# Shaping a minibinder against a helix-turn-helix protein

The target is a helix-turn-helix type 11 domain-containing protein from Nostocales, and the sequence used here may represent one domain of it. The site spans a helical surface and the strands and loops beside it.

Target sequence: MNYINQIILEQLRSGGKTAGELKDTLECSYSVLDKALRELIEASEIEPGWSNDDCPVRIYKLKRKQGAIPFWMNQ

Starting minibinder, 80 residues: SLADELERKFRESRRIEGKDPKKSNRLLFSVLRVLEESSEELMYEPGGVSMMRESGAYSKSETHRAIVKLVDKYLNKFKN

Binder helix 2 faces target W50, P56 and R58, while helix 3 reaches across the strands to the target helices bearing A19, Y30 and R38. Residues below belong to the binder unless assigned to the target. All structures and binding outcomes are predictions, with no experimental measurements behind them. Each mutant is built from and compared with the baseline, the best design so far.

## Polar contacts and neighboring packing

The first mutant is M51F+E54D. M51 lies against target A19, Y30 and D34, while E54 hydrogen-bonds to target T18 and the backbone of A19 and G20. Predicted engagement of the target wanes. No reliable pose emerges, so the cost could lie in the rigid ring, the shorter acid or both.

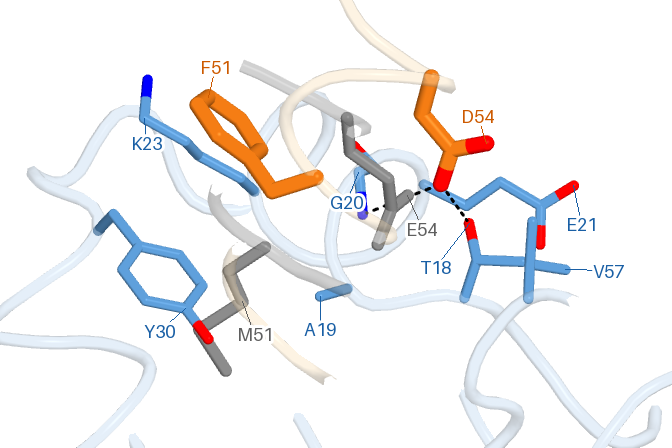
M51F+E54D near target T18, A19, G20 and Y30, with old side chains in gray, new ones in orange and target residues in blue. Throughout, dashed lines are the polar contacts of just the one model drawn; only those that persist from model to model count as bonds in the text.

G47S+E54N alters the same glutamate and a glycine that grazes target R58 and Y60. This mutant is expected to bind far more loosely, and its placement is uncertain. Asparagine lacks both the reach and the charge of glutamate, which may matter near the target's backbone amides.

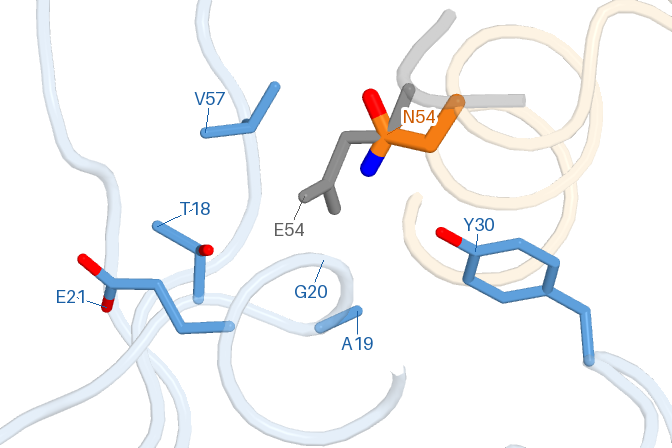
E54N beside target T18, A19 and G20.

In F29P+E36M, the original phenylalanine rests on target W50 and P56, and the glutamate forms a salt bridge with target R58. The prediction places the mutant far below the baseline, without a dependable pose. Proline probably disturbs helix 2, and methionine cannot maintain an ion pair.

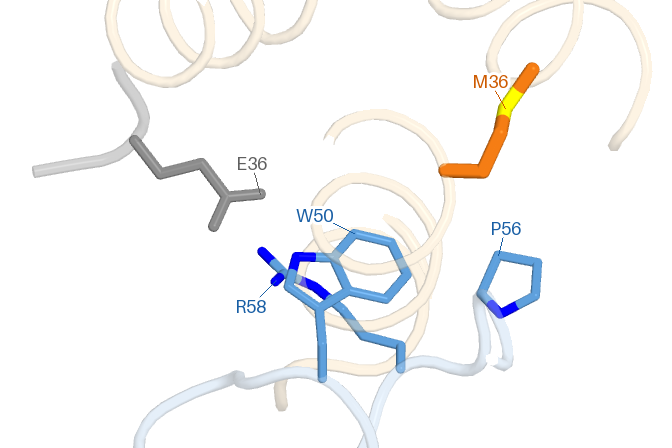
E36M overlaid on the earlier pose, near target W50, P56 and R58.

R26F+R33Q+E36R changes that acid again, along with R26, which has no stable contact, and R33, which brushes target W50. The model marks it as probably a much worse binder. Its contacts are unresolved, although repulsion between the new arginine and target R58 is plausible.

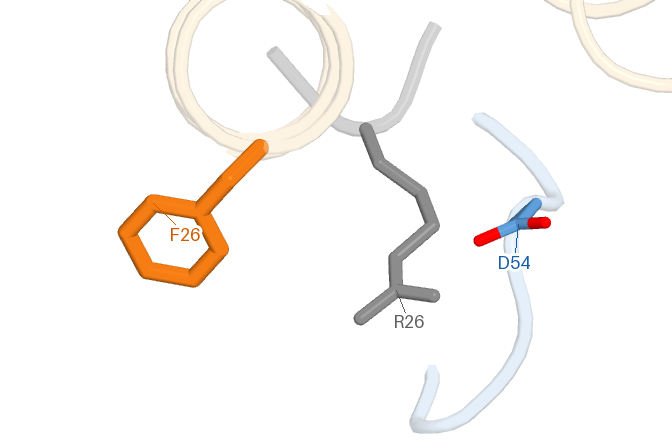
R26F overlaid on the earlier pose, near target D54.

Y44T+E54I replaces a ring lying against target R38 and I41 and the acid bonded to target T18. The computed outcome, relative to the baseline, is a large loss. No clear arrangement is found, but threonine presumably covers less surface, and an isoleucine side chain cannot form hydrogen bonds.

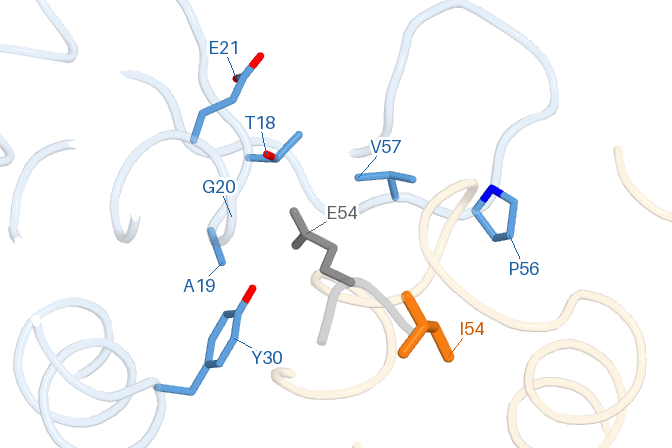
E54I overlaid on the earlier pose, beside target T18, A19 and G20.

## The strand surface around target W50 and R58

Y44F+S50P removes the same tyrosine's hydroxyl and replaces a serine that hydrogen-bonds to the backbone of target R58. Modelled engagement falls sharply, leaving no trustworthy pose. Proline is the likelier cause, since it removes that bond and can distort helix 3, but neither substitution is tested alone.

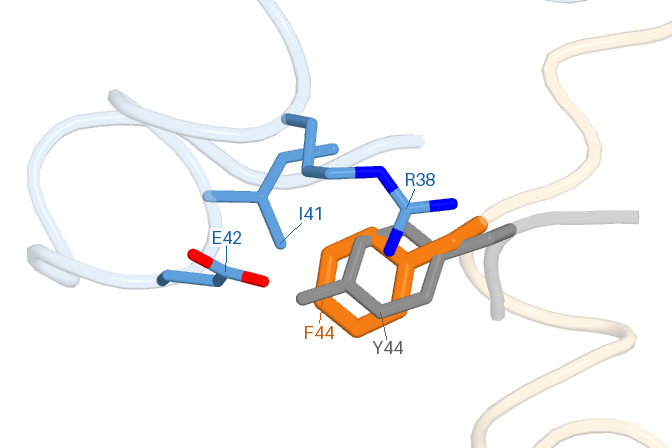
Y44F beside target R38, I41 and E42.

R26A+L32A shortens the unengaged R26 and a leucine that leans on target W50. Binding is predicted to be far looser. The complex is poorly defined; alanine may simply be too small to cover the target's indole ring.

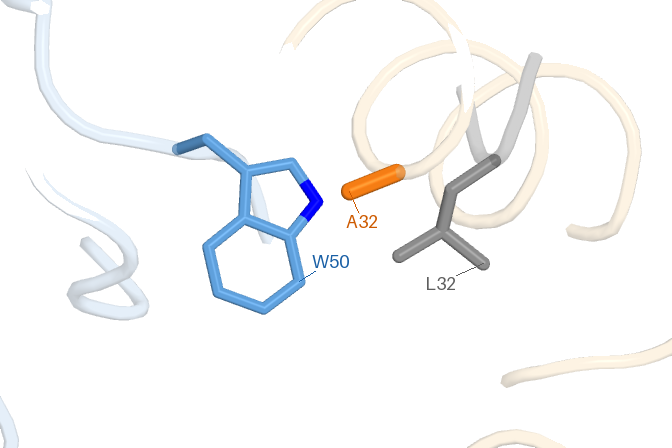
L32A overlaid on the earlier pose, beside target W50.

F29L+M43R changes the ring on target W50 and P56, and a methionine that touches target P48 and bonds through its backbone to target R58. The prediction puts this mutant about level with the baseline, which is retained. L29 keeps both packing partners, suggesting that an aromatic ring is optional here. R43 keeps the backbone bond but leaves target P48 and approaches the like charge of target K63. Elsewhere, K22 meets target D54 and I67 meets target W50, perhaps compensating.

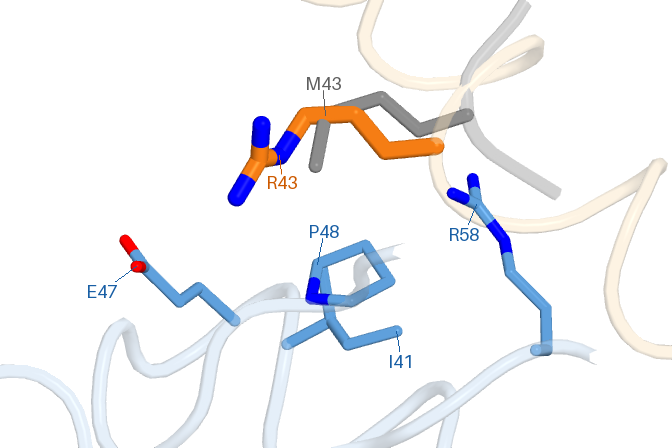
M43R among target I41, E47, P48 and R58.

R26K+L32Y pairs a conservative exchange at a position without steady contacts with replacement of the leucine on target W50. The model indicates a probably worse binder and offers no secure pose. Together with the alanine mutant, this hints that leucine's size and shape suit position 32, although R26 changes in both.

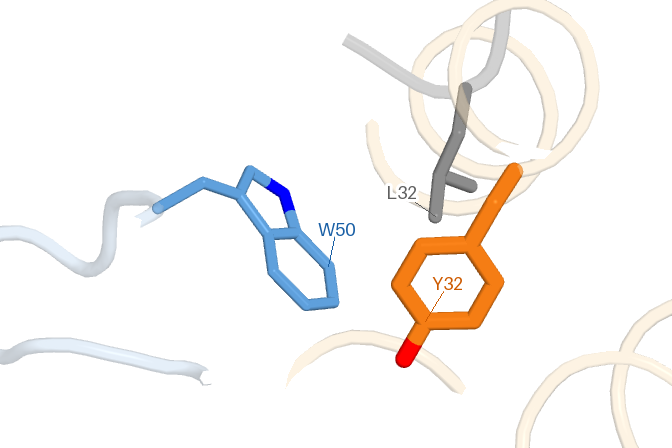
L32Y beside target W50.

L32E+I67W alters that leucine and an isoleucine at the fringe of target W50. The predicted outcome is a large loss. The new contacts cannot be assigned, but burying an acid against the indole could be costly, as could crowding it with another tryptophan.

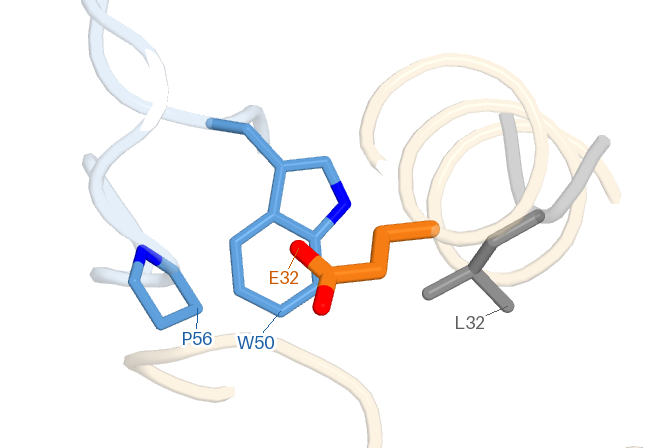
L32E overlaid on the earlier pose, near target W50 and P56.

G47W+S50G replaces the glycine skirting target R58 and Y60 and the serine bonded to the backbone of target R58. Computed engagement weakens, with no settled placement. Tryptophan may not fit, while glycine gives up a hydroxyl and tends to loosen helices.

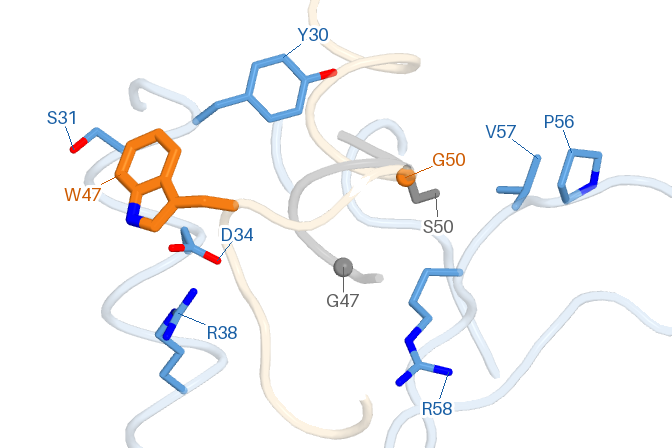
G47W+S50G overlaid on the earlier pose, near target D34, R38 and R58.

## The target loop and helical face

G48K+T63Y changes a glycine with no regular partner and a helix 4 threonine that only just reaches target P56. The mutant is predicted to bind far more tightly and becomes the baseline. Y63 lies against target C55 and hydrogen-bonds to the backbone of target P56, whereas K48 merely skims target D34 and R38. K22 gains a salt bridge to target D54, M43 meets target I41, and L42 takes over from M43 the backbone bond to target R58. Tyrosine's longer reach is an attractive explanation, though replacing glycine may also steady helix 3.

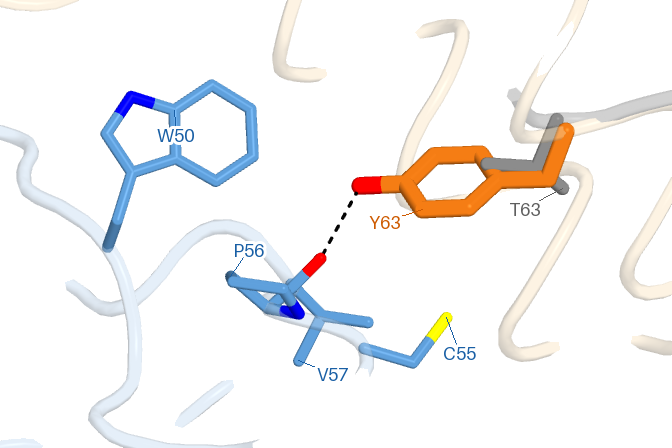
T63Y near target W50, C55, P56 and V57.

F29R+E54M replaces the ring on target W50 and P56 and the acid bonded to target T18, A19 and G20. The calculation places it far below the new baseline. No convincing pose remains, plausibly because a charge enters a nonpolar patch while a set of hydrogen bonds loses its acceptor.

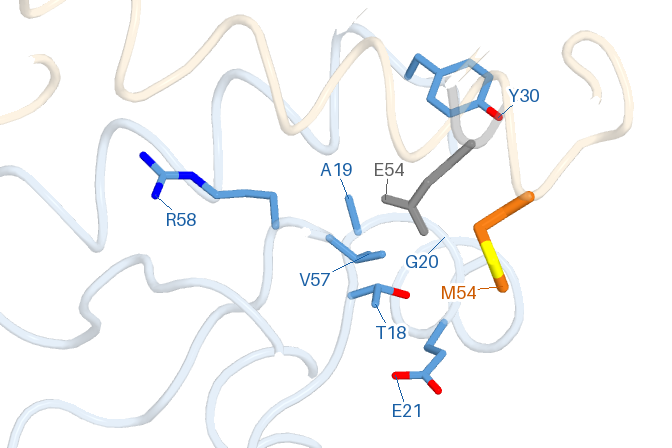
E54M beside target T18, A19 and G20.

K48S+S61K exchanges the lysine at the edge of target D34 and R38 and a serine with no lasting contact. The model marks it as probably a better binder, and both substitutions are carried forward. S48 hydrogen-bonds to target D34 and R38, suggesting that a small hydroxyl suits this pair of opposite charges. K61 finds no steady partner, though an indirect contribution remains possible.

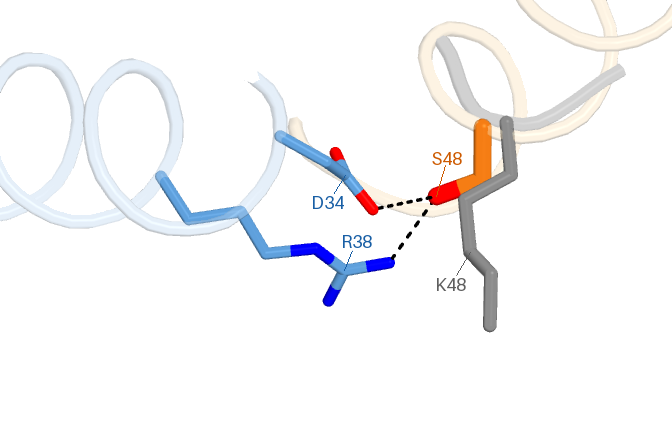
K48S beside target D34 and R38.

K22T+E54T changes the lysine paired with target D54 and the glutamate bonded to target T18, A19 and G20. The computed outcome is a large loss. T22 scarcely reaches target D54, and T54 retains only packing against target V57, which Y63 now also touches. Threonine appears too short for either role and lacks the charge of either predecessor.

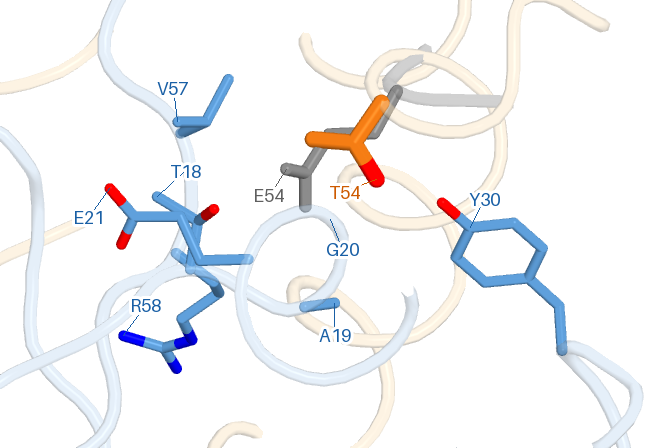
E54T near target T18, A19, G20 and V57.

E40K+P46A+S48K alters an acid without a stable partner, a proline on target W50 and the serine bridging target D34 and R38. Predicted engagement intensifies, making this the baseline. K40 forms a salt bridge with target E42, and A46 still touches target W50. K48 rests against target D34, close to the like charge of target R38. Y44 gains a hydrogen bond to target E42, S50 meets target W50, the backbone bond to target R58 returns from L42 to M43, and E54 leaves target V57. The new ion pair and a more helix-friendly alanine may outweigh the lost serine bonds, so lysine need not be the better residue at 48.

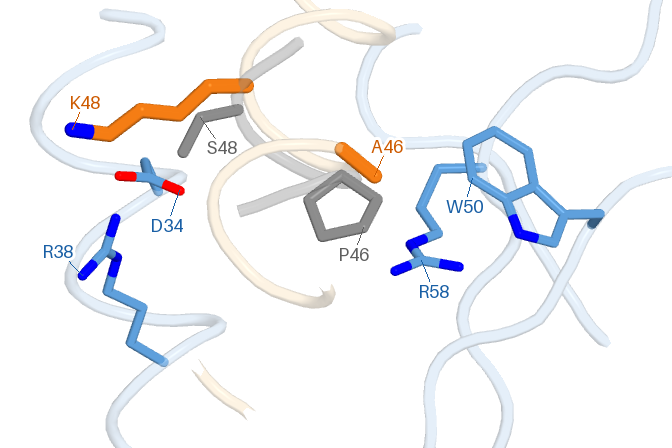
P46A+S48K near target D34, R38, W50 and R58.

## Helix 2 and the bonds to the target backbone

N25S+E36M+Y63V changes three hydrogen-bonding residues. In this baseline, N25 bonds to the backbone of target D54, E36 both packs against and bonds to target W50 while pairing with target R58, and Y63 holds target C55 and P56. The mutant is expected to bind far more loosely. S25 and V63 have no steady contacts, and M36 keeps only the packing on target W50. The cost probably reflects several polar links disappearing together.

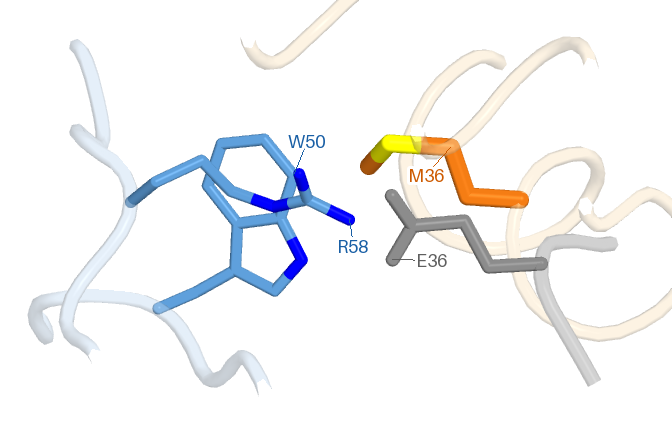
E36M beside target W50 and R58.

N25Y+E54D replaces the asparagine bonded to target D54 and shortens the acid at target T18, A19 and G20. The prediction places it roughly level with the baseline, and it is not adopted. Y25 settles against target C55 and P56. Binder D54 loses the bond to target T18 but keeps both backbone bonds and touches target G20. A shorter carboxylate therefore seems workable here, unless Y25 masks its cost. This casts some suspicion on M51F in the first mutant, although the backgrounds differ.

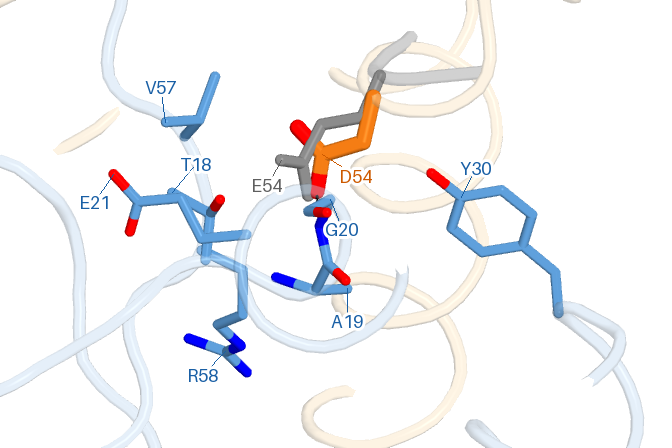
E54D beside target T18, A19 and G20.

N25Y+E36Y repeats that asparagine substitution and replaces the glutamate linking target W50 and R58. The model marks it as probably a much worse binder. Y25 makes the same contacts as before. Y36 lies on target W50 and bonds to the backbone of target P48, but the salt bridge and the hydrogen bond to the indole are gone, and S50 no longer touches target W50. Since N25Y is tolerated in the preceding mutant, losing E36 is the likelier cause.

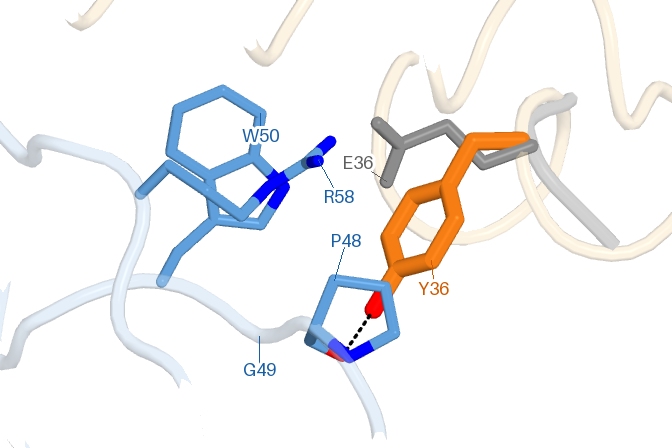
E36Y among target P48, G49, W50 and R58.

## The interface as a whole

The best design carries E40K+P46A+G48K+S61K+T63Y relative to the start. It is predicted to bind far better than the starting design, with a confidently modelled interface.

Final sequence: SLADELERKFRESRRIEGKDPKKSNRLLFSVLRVLEESSKELMYEAGKVSMMRESGAYSKKEYHRAIVKLVDKYLNKFKN

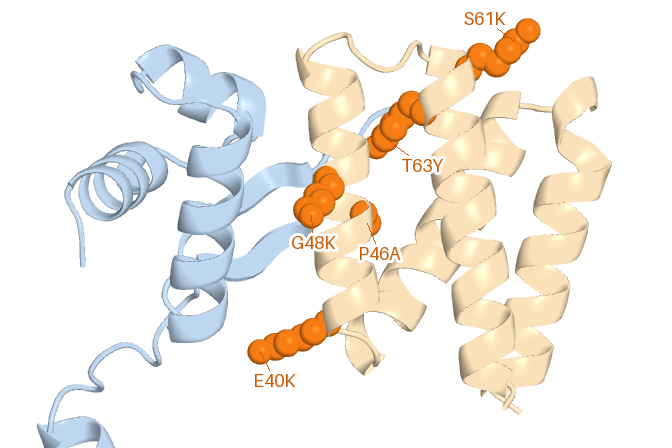
The final complex, with the target in pale blue, the binder in pale orange and side chains that differ from the start as orange spheres.

The predictions favor a binder that surrounds target W50 with nonpolar side chains and places acids at two polar sites. The packing comes from leucine at 32, phenylalanine or perhaps leucine at 29, and a compact residue at 46. Glutamate at 36 pairs with target R58, while a carboxylate at 54 accepts bonds from the backbone of target A19 and G20. Along helix 3, S50 bonds to the target strand, and Y44 and M51 cover the helical face.

At the edges, the favored designs use tyrosine at 63 to reach target C55 and P56, and lysines at 22 and 40 to meet target D54 and E42. Position 48 accommodates serine or lysine. Because every mutant combines substitutions, these individual preferences remain inferences. With that limit, the predictions argue against removing the acid at 36 or 54, shrinking, enlarging or charging L32, and introducing proline at 29 or 50.